# Designing an antibody Fv against a Clostridium PAS domain S-box protein

Target sequence: MFYKEINPKEENVDNSKEFNLLFNALDEYVLVVDEEGTILNANKSALLRLGYTSEEIYGMSLSYLCLSKSIDEIREIIKNTLEGRISKCKIQFCTKLRVQISIEACVFIGKWNEKIAIYAICKEVSEASEINVSLKIVNYN

Starting Fv, with each chain numbered sequentially: VH: QVQLVQSGPEVKKPGTSMKISCKASGFTFTSYFIQWVRQARGQRLEWIGWIYAASGETNYAQKFQERVTITRDMSTSTAYMELSSLRSEDTAVYYCAAEKGPPSGFDYWGQGTLVTVSS VL: DIQMTQSPSSLSASVGDRVTITCRASQSISIFLNWYQQKPGRAPKLLIYAASNLQSGVPSRFSGSGSGTDFTLTISSLQPEDFATYYCQQSLSLPLTFGQGTKLEIK

Predicted structure:
């Protein structure tokens, strides 16, 4: 049986193409936001479901999508994510066509263009499953 | 230069139909909703419906759902609104307007089309 | 349907005055509230979108505030060209709905 050995001298390999392949192959909606809640990136599934092009959604504040949270509540979610206090949240979005969708998101810290960013992996949920969702602090270290 | 140009005024008899065109220029038509609103003399603005230019998907206010048809032609960047079974209370100025979607407002408005329904 | 109620229905003011117009939604619309200016015989003009964002080309004397159910349009120093009718509009839920208008007249 034949398999390819990974070359250890490739330590500086640019994986941006591999990231984009995975990022855009996911059925789940992925948003990347900065510390102020500005959308930096969205995967293909998110763009299709929300009804925005990348040109429209990049630079948009999450507060323009969100029905269920004020800007201050969004800032608190971001702060709690940065401090490691939460790893999940519930939020409602309004699509471009004014369809209201309920989202459960896994949120975590990452980087985007060398700066701190928050990644949200979003799953659309039915309203029945939203009744009592409490998120607990998750330790990463 | 952004522009929405509507067809000219119409005088109609009750029971007939009218169709207004709204030709867009100066913006990416497929990125916008074309909204339709009317205003009778001395009255508030009343929403009729929209078409999303990219998909052709429409939504109509319930009051108009049995009588209104909104369409678009992507090759000419033109939207159309047809209202059937006209009554005297349909006398109003009819506007088209372009909107990017929520939370945006109606950025660009046509000049309005007066439709008068009388015997 | 979400009903939009403006106050006052009409208002007389002088050039240079500070003017405030309010709008109340019958249920929460978050920040999805727009303000329009309409002069007689003309189409409405967008002033404010998303409750507080000034539309491009609109003078900075116009400002908007509020969220939820209660919203305010303010003109900080009234100019002669500001005498018009003002409408609020909710953009969250279909059918889209407008307030009854506030007519601003020269005193």
């Amino acid at each position: 049986m034949f398999y390819k050995e990974i070359n250890p001298k490739e330590e500086n390999v640019d994986n941006s193409k591999e990231f984009n392949l995975l990022f855009n192959a996911l059925d789940e909606y992925v948003l990347v936001v900065d510390e102020e809640g500005t959308i930096l990136n969205a995967n293909k599934s998110a763009l299709l479901r929300l009804g925005y092009t990348s040109e429209e959604i990049y630079g948009m504040s999450l507060s323009y999508l969100c029905l269920s949270k004020s800007i201050d509540e969004i800032r608190e979610i971001i702060k709690n994510t940065l401090e490691g206090r939460i790893s999940k949240c519930k939020i409602q979005f309004c699509t471009k066509l004014r369809v209201q969708i309920s989202i459960e998101a896994c949120v975590f810290i990452g980087k985007w263009n060398e700066k701190i960013a928050i990644y949200a992996i979003c799953k659309e949920v039915s309203e029945a499953s939203e009744i009592n969702v409490s998120l607990k602090i998750v330790n990463y270290n | 230069q952004v522009q929405l140009v509507q067809s000219g005024p119409e005088v109609k008899k009750p029971g007939t139909s009218m169709k207004i065109s709204c030709k867009a220029s100066g913006f990416t038509f497929t990125s916008y909703f074309i909204q339709w609103v009317r205003q009778a003399r001395g009255q508030r603005l009343e929403w009729i419906g929209w078409i999303y230019a990219a998909s052709g998907e429409t939504n109509y206010a319930q009051k108009f759902q049995e009588r209104v048809t909104i369409t678009r032609d992507m090759s000419t960047s033109t939207a159309y609104m047809e209202l059937s079974s006209l009554r005297s209370e349909d006398t109003a100025v009819y506007y088209c307007a372009a909107e990017k979607g929520p939370p945006s407002g109606f950025d660009y408005w046509g000049q309005g089309t007066l439709v008068t329904v009388s015997s | 349907d979400i009903q939009m109620t403006q106050s006052p229905s009409s208002l007389s003011a002088s050039v240079g005055d500070r003017v405030t117009i309010t709008c109340r939604a019958s249920q929460s619309i978050s920040i999805f509230l727009n303000w329009y200016q309409q002069k007689p015989g003309r189409a409405p003009k967008l002033l404010i979108y998303a409750a507080s964002n000034l539309q491009s080309g609109v003078p900075s004397r116009f400002s908007g505030s509020g969220s939820g159910t209660d919203f305010t349009l303010t003109i900080s120093s009234l100019q002669p060209e500001d005498f018009a009718t003002y409408y609020c509009q909710q953009s969250l839920s279909l059918p889209l709905t407008f307030g009854q208008g506030t007519k601003l007249e020269i005193k």

All structures and binding outcomes here are computed predictions, not laboratory measurements.

## Round 1

Are VH Y52Q and VL N53Y predicted to help or hurt binding? They hurt, so the starting design remains the current lead.

In CDR-H2, Y52 hydrogen-bonds to target K96 and lies against K96 and L97, whereas glutamine only grazes L97. In CDR-L2, the new tyrosine keeps the hydrogen bond to target Y64 and adds packing. Either swap could be responsible.

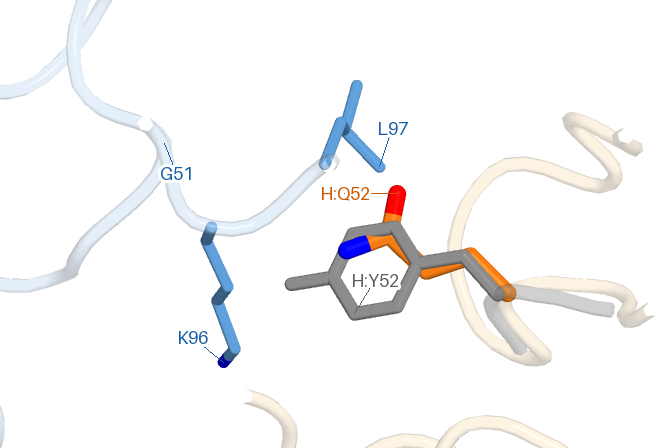
VH Y52Q near target G51, K96 and L97, with the old side chain gray, the new one orange and the target blue. Dashes in these pictures mark polar contacts in a single prediction; the text follows the consensus of the predictions, so the two can differ.

## Round 2

After VH S31G and VH Y52L, how does predicted binding compare with the current lead? It is comparable, and neither swap is kept.

Position 31 in CDR-H1 skims target E56 and K96 either way. Leucine at 52 loses the K96 contacts and only brushes L97. Those contacts therefore seem dispensable, and their loss alone may not explain round 1.

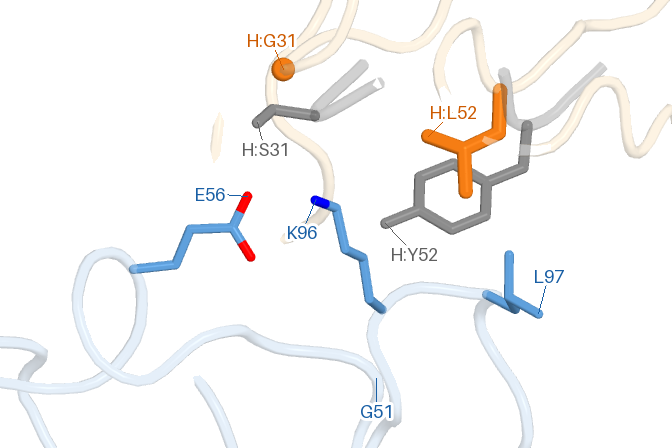
VH Y52L and S31G near target G51, E56, K96 and L97.

## Round 3

What do VH E99V and VL L92Y do to predicted binding? It becomes far weaker, and both are dropped.

In the current lead, E99 in CDR-H3 forms a salt bridge with target R98, while L92 in CDR-L3 rests on target L67. The variant cannot be placed reliably, so its contacts are unknown. Valine cannot pair with arginine's charge, a plausible cause, though the bulkier tyrosine may contribute.

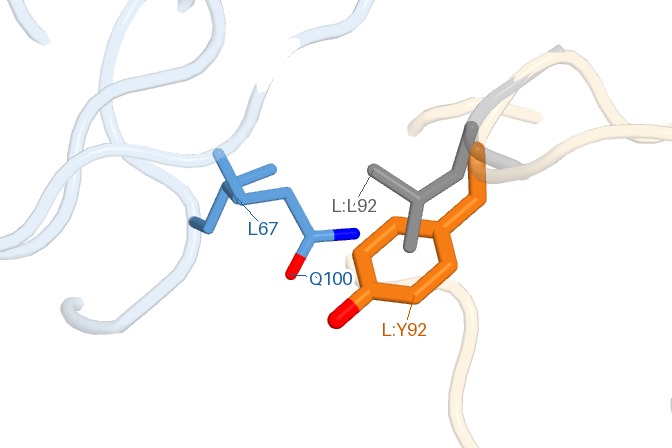
VL L92Y, laid onto the earlier design's pose, near target L67 and Q100.

## Round 4

With VH P102T and VL L94F, does predicted binding match, exceed or fall short of the current lead? It falls far short, so the pair is discarded.

P102 in CDR-H3 sits against target K96 and R98. Threonine contacts C94 and R98 instead, and makes a backbone hydrogen bond to target Y52. Position 94 in CDR-L3 still meets R98. VL I31 leaves target Y64, while VL S30 and Y49 gain hydrogen bonds. Losing proline's rigidity may shift the fit in ways these bonds cannot repay.

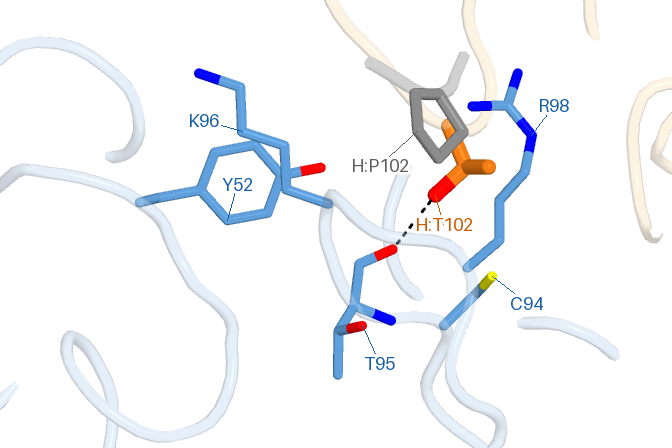
VH P102T near target Y52, C94, T95, K96 and R98.

## Round 5

Would VH F33L with VL L94F be a gain or a loss in predicted binding? A gain, and both enter the current lead.

Leucine at 33 in CDR-H1 covers target K96 and L97 as phenylalanine did, and F94 stays against R98. VL S91 adds a further hydrogen bond to R98, perhaps because the fit around the arginine improves. L94F appears in both this gain and the previous loss, which casts suspicion on P102T in round 4.

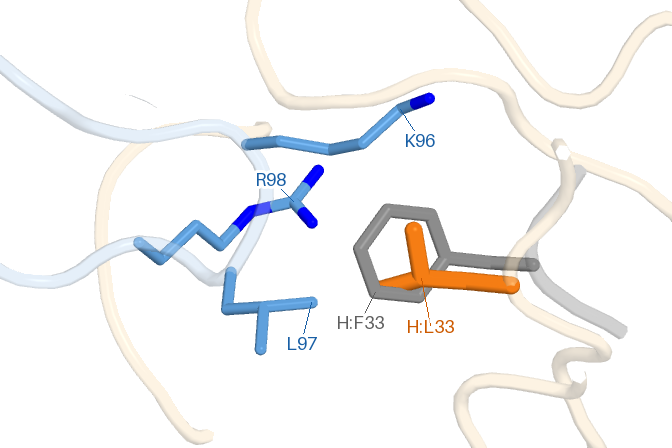
VH F33L near target K96, L97 and R98.

## Round 6

Are VL A50I and VL N53F expected to help or hurt binding? They hurt badly and are not adopted.

Both lie in CDR-L2, where A50 nestles against Y64 on a target helix and N53 hydrogen-bonds to it. No dependable structure emerges for the variant. Isoleucine may crowd Y64, and phenylalanine's side chain cannot supply the hydrogen bond.

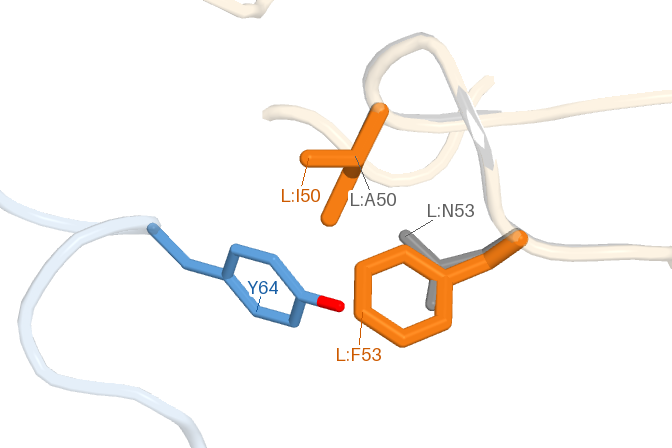
VL A50I and N53F, laid onto the earlier design's pose, beside target Y64.

## Round 7

Following VL F32G and VL S91L, how does modelled binding compare with the current lead? It is far worse, and the lead stands.

F32 in CDR-L1 spans target Y64 and L67, and glycine loses both. Leucine at 91 in CDR-L3 keeps the backbone bond to target R98 but trades serine's other hydrogen bond for packing. Despite new CDR-H3 contacts, VL A50 leaves Y64 and VL L96 leaves R98. A hole at 32, extra bulk at 91, or both may unsettle the interface.

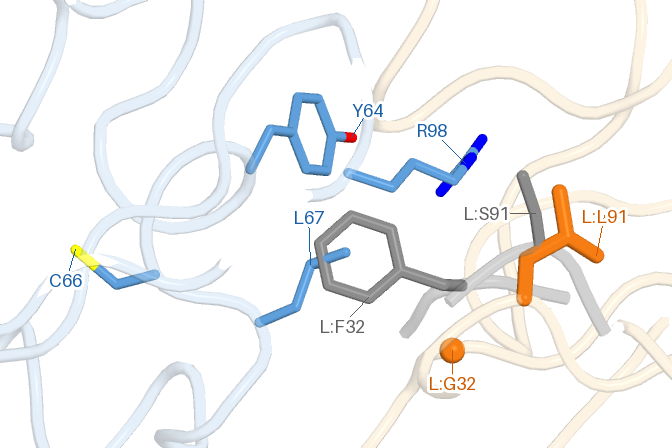
VL S91L and F32G near target Y64, C66, L67 and R98.

## Round 8

What effect do VH S31D and VL F32L have on predicted binding? It stays about the same, and neither is retained.

D31 keeps the current lead's backbone hydrogen bond to target K96 but brings negative charge near target E56. L32 holds target L67 while releasing Y64, and CDR-H3 contacts shift. A smaller hydrophobic side chain apparently can serve at 32.

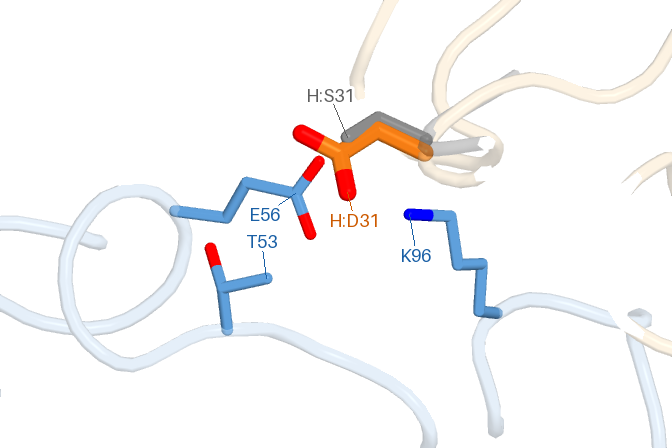
VH S31D near target T53, E56 and K96.

## Round 9

With VH L33N and VL L96S, does computed binding match, exceed or fall short of the current lead? It falls far short, and both are rejected.

Asparagine at 33 only skims target K96, L97 and R98. In CDR-L3, L96 lies along R98, but serine has no lasting contact. VL S91 also loses its extra hydrogen bond. These polar replacements probably strip away nonpolar cover for target L97 and the carbon stems of K96 and R98.

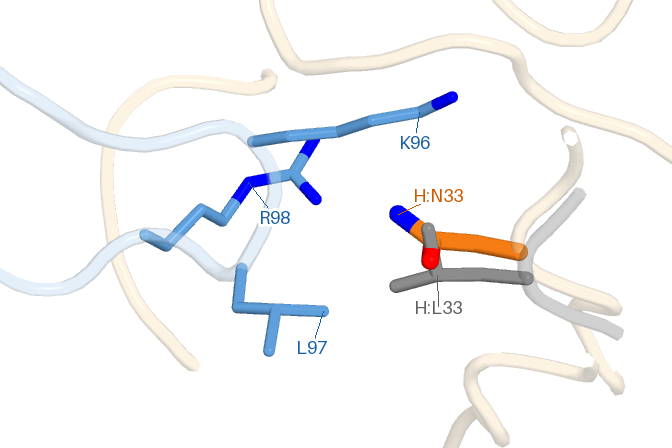
VH L33N near target K96, L97 and R98.

## Round 10

Would VH L33D with VH E99D be a predicted gain or loss for binding? A loss, so the current lead is unchanged.

Both aspartates form salt bridges with target R98. However, position 33 no longer covers target K96 and L97, and VL S91 loses its extra hydrogen bond. Added charge pairing seems a poor substitute for hydrophobic contact, although shortening the acid at 99 may also cost something.

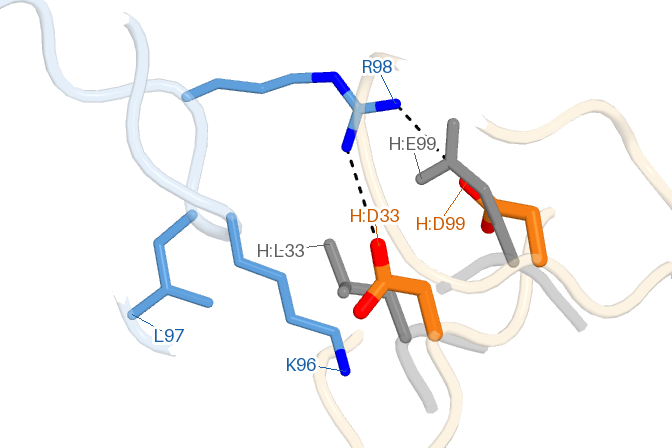
VH L33D and E99D near target K96, L97 and R98.

## Round 11

Do VL S91G and VL L92M help or hurt predicted binding? Neither, and they are set aside.

Glycine keeps the backbone hydrogen bond to target R98, and flexible, nonpolar methionine takes over leucine's contact with target L67. Serine's extra bond disappears without evident cost, so it may not explain the gain in round 5.

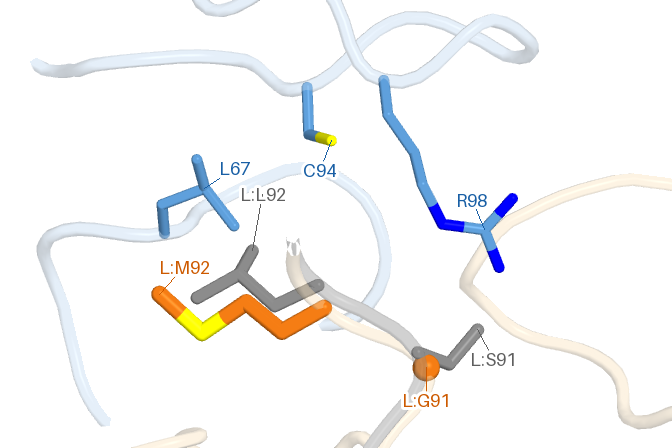
VL L92M and S91G near target L67, C94 and R98.

## Round 12

After VH S31N and VH K100E, how does expected binding compare with the current lead? It is similar, and the lead stays.

N31 preserves the backbone bond to target K96. K100 in CDR-H3 only brushes target Y52, E56 and K96. Glutamate there gains a backbone hydrogen bond to K96 but approaches the like-charged E56. These effects may cancel, or both may be small.

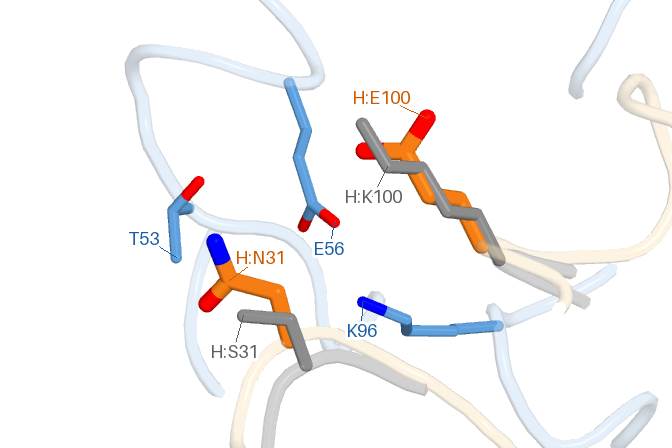
VH K100E and S31N near target T53, E56 and K96.

## Round 13

What do VL S93D and VL F94L do to predicted binding? It becomes stronger, and this variant is now the current lead.

S93 in CDR-L3 has no stable contact, whereas aspartate, a good hydrogen-bond acceptor, reaches Q100 on a target strand. Position 94 returns to its original leucine and still rests against target R98. The new bond is a likely contributor, but the swaps are not tested separately.

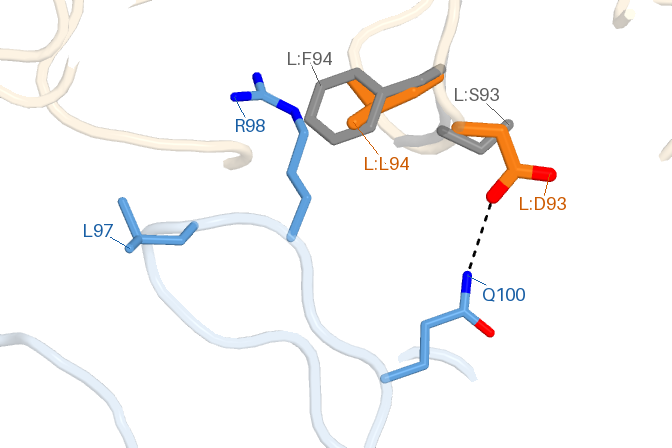
VL F94L and S93D near target L97, R98 and Q100.

## Round 14

With VH S31T and VL S91G, does predicted binding match, exceed or fall short of the current lead? It roughly matches, and neither is carried forward.

T31 keeps its backbone bond to target K96. G91 keeps its own to target R98 while losing serine's additional bond. Main-chain bonds need no particular side chain, which may explain the tolerance.

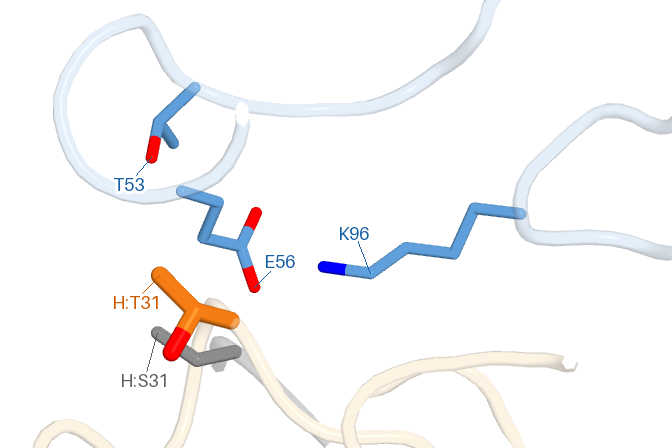
VH S31T near target T53, E56 and K96.

## Round 15

Would VH A54G with VL S91G be a gain or a loss in modelled binding? Neither, so the current lead holds.

Position 54 in CDR-H2 has no consistent target contact as alanine or glycine. G91 again retains only the backbone bond to target R98, further suggesting that serine's hydroxyl is optional.

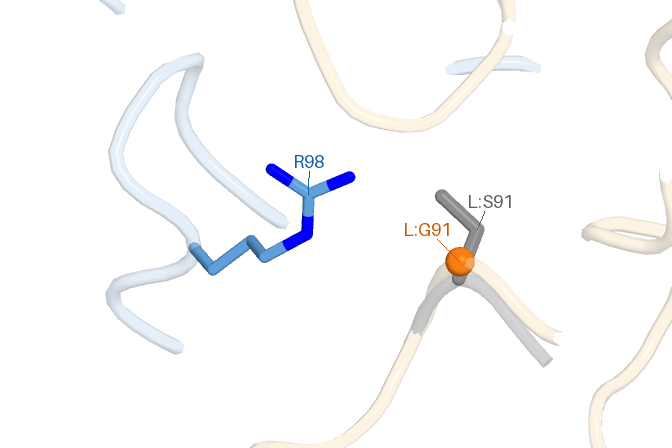
VL S91G beside target R98.

## Round 16

Are VL S30Y and VL F32L predicted to help or hurt binding? They hurt and are left out.

S30 in CDR-L1 grazes target C66 and L67, while tyrosine presses against L67 and S68. L32 again releases target Y64. VL L92 also loses target L67, and VH P102 loses target C94. Since F32L is tolerated in round 8, the tyrosine may be displacing useful contacts, though the background differs.

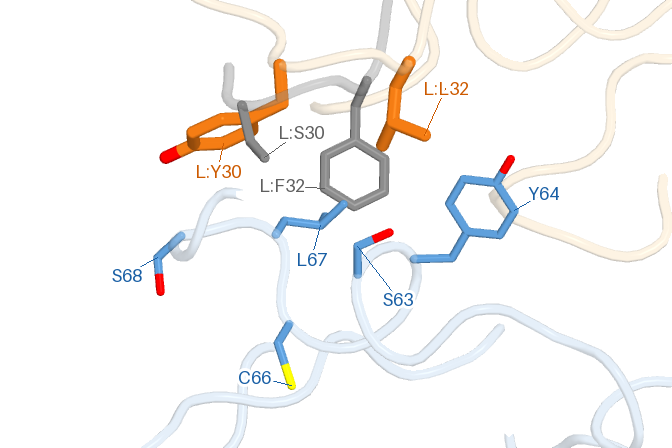
VL F32L and S30Y near target S63, Y64, C66, L67 and S68.

## Round 17

Following VH S31T and VH S55T, how does computed binding compare with the current lead? It is about equal, and neither swap is kept.

T31 maintains the backbone bond to target K96, and position 55 in CDR-H2 makes no steady contact either way. VL L92 loses target L67 without apparent penalty, so that loss alone probably does not explain round 16.

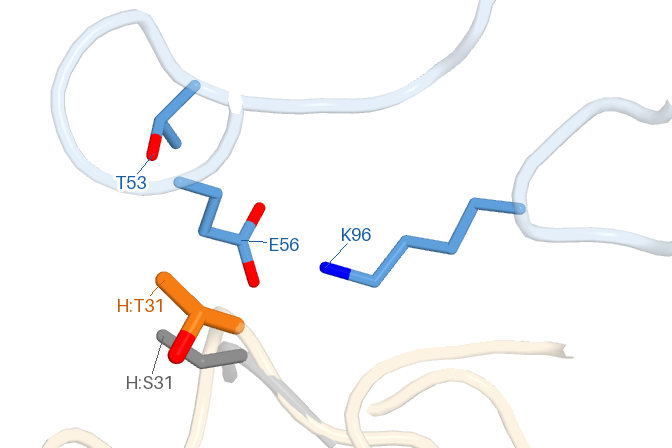
VH S31T beside target T53, E56 and K96.

## What this target wants

The best design comes from round 13 and differs from the start by VH F33L and VL S93D. It is predicted to bind better than the start, with moderate confidence in the modelled interface.

Final sequence: VH: QVQLVQSGPEVKKPGTSMKISCKASGFTFTSYLIQWVRQARGQRLEWIGWIYAASGETNYAQKFQERVTITRDMSTSTAYMELSSLRSEDTAVYYCAAEKGPPSGFDYWGQGTLVTVSS VL: DIQMTQSPSSLSASVGDRVTITCRASQSISIFLNWYQQKPGRAPKLLIYAASNLQSGVPSRFSGSGSGTDFTLTISSLQPEDFATYYCQQSLDLPLTFGQGTKLEIK

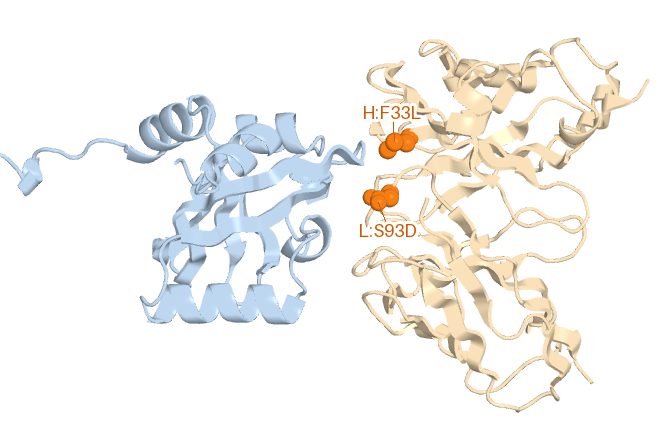
The final complex, with the target pale blue, the binder pale orange and side chains that differ from the start as orange spheres.

The predictions favor surrounding target R98 with an acidic partner at VH E99, nonpolar contacts from VH P102 and VL L94 and L96, and a backbone bond from a small residue at VL 91. Nearby, they favor leucine at VH 33, beside VH W50 and Y52, to cover target K96 and L97, and aspartate at VL 93 to reach target Q100.

Target Y64 and L67 form a second patch, met by VH P103 and VL I31, F32 and L92. Here the models favor a hydrophobic side chain at VL 32, with small A50 and hydrogen-bonding N53 in VL. VH 31, 54 and 55 tolerate the swaps tried.

Because swaps come in pairs, the cautions are inferences. The predictions argue against removing the VH 99 charge or VH 102 proline, making VH 33 or VL 96 polar, emptying VL 32, and adding bulk at VL 30, 50, 53 or 91.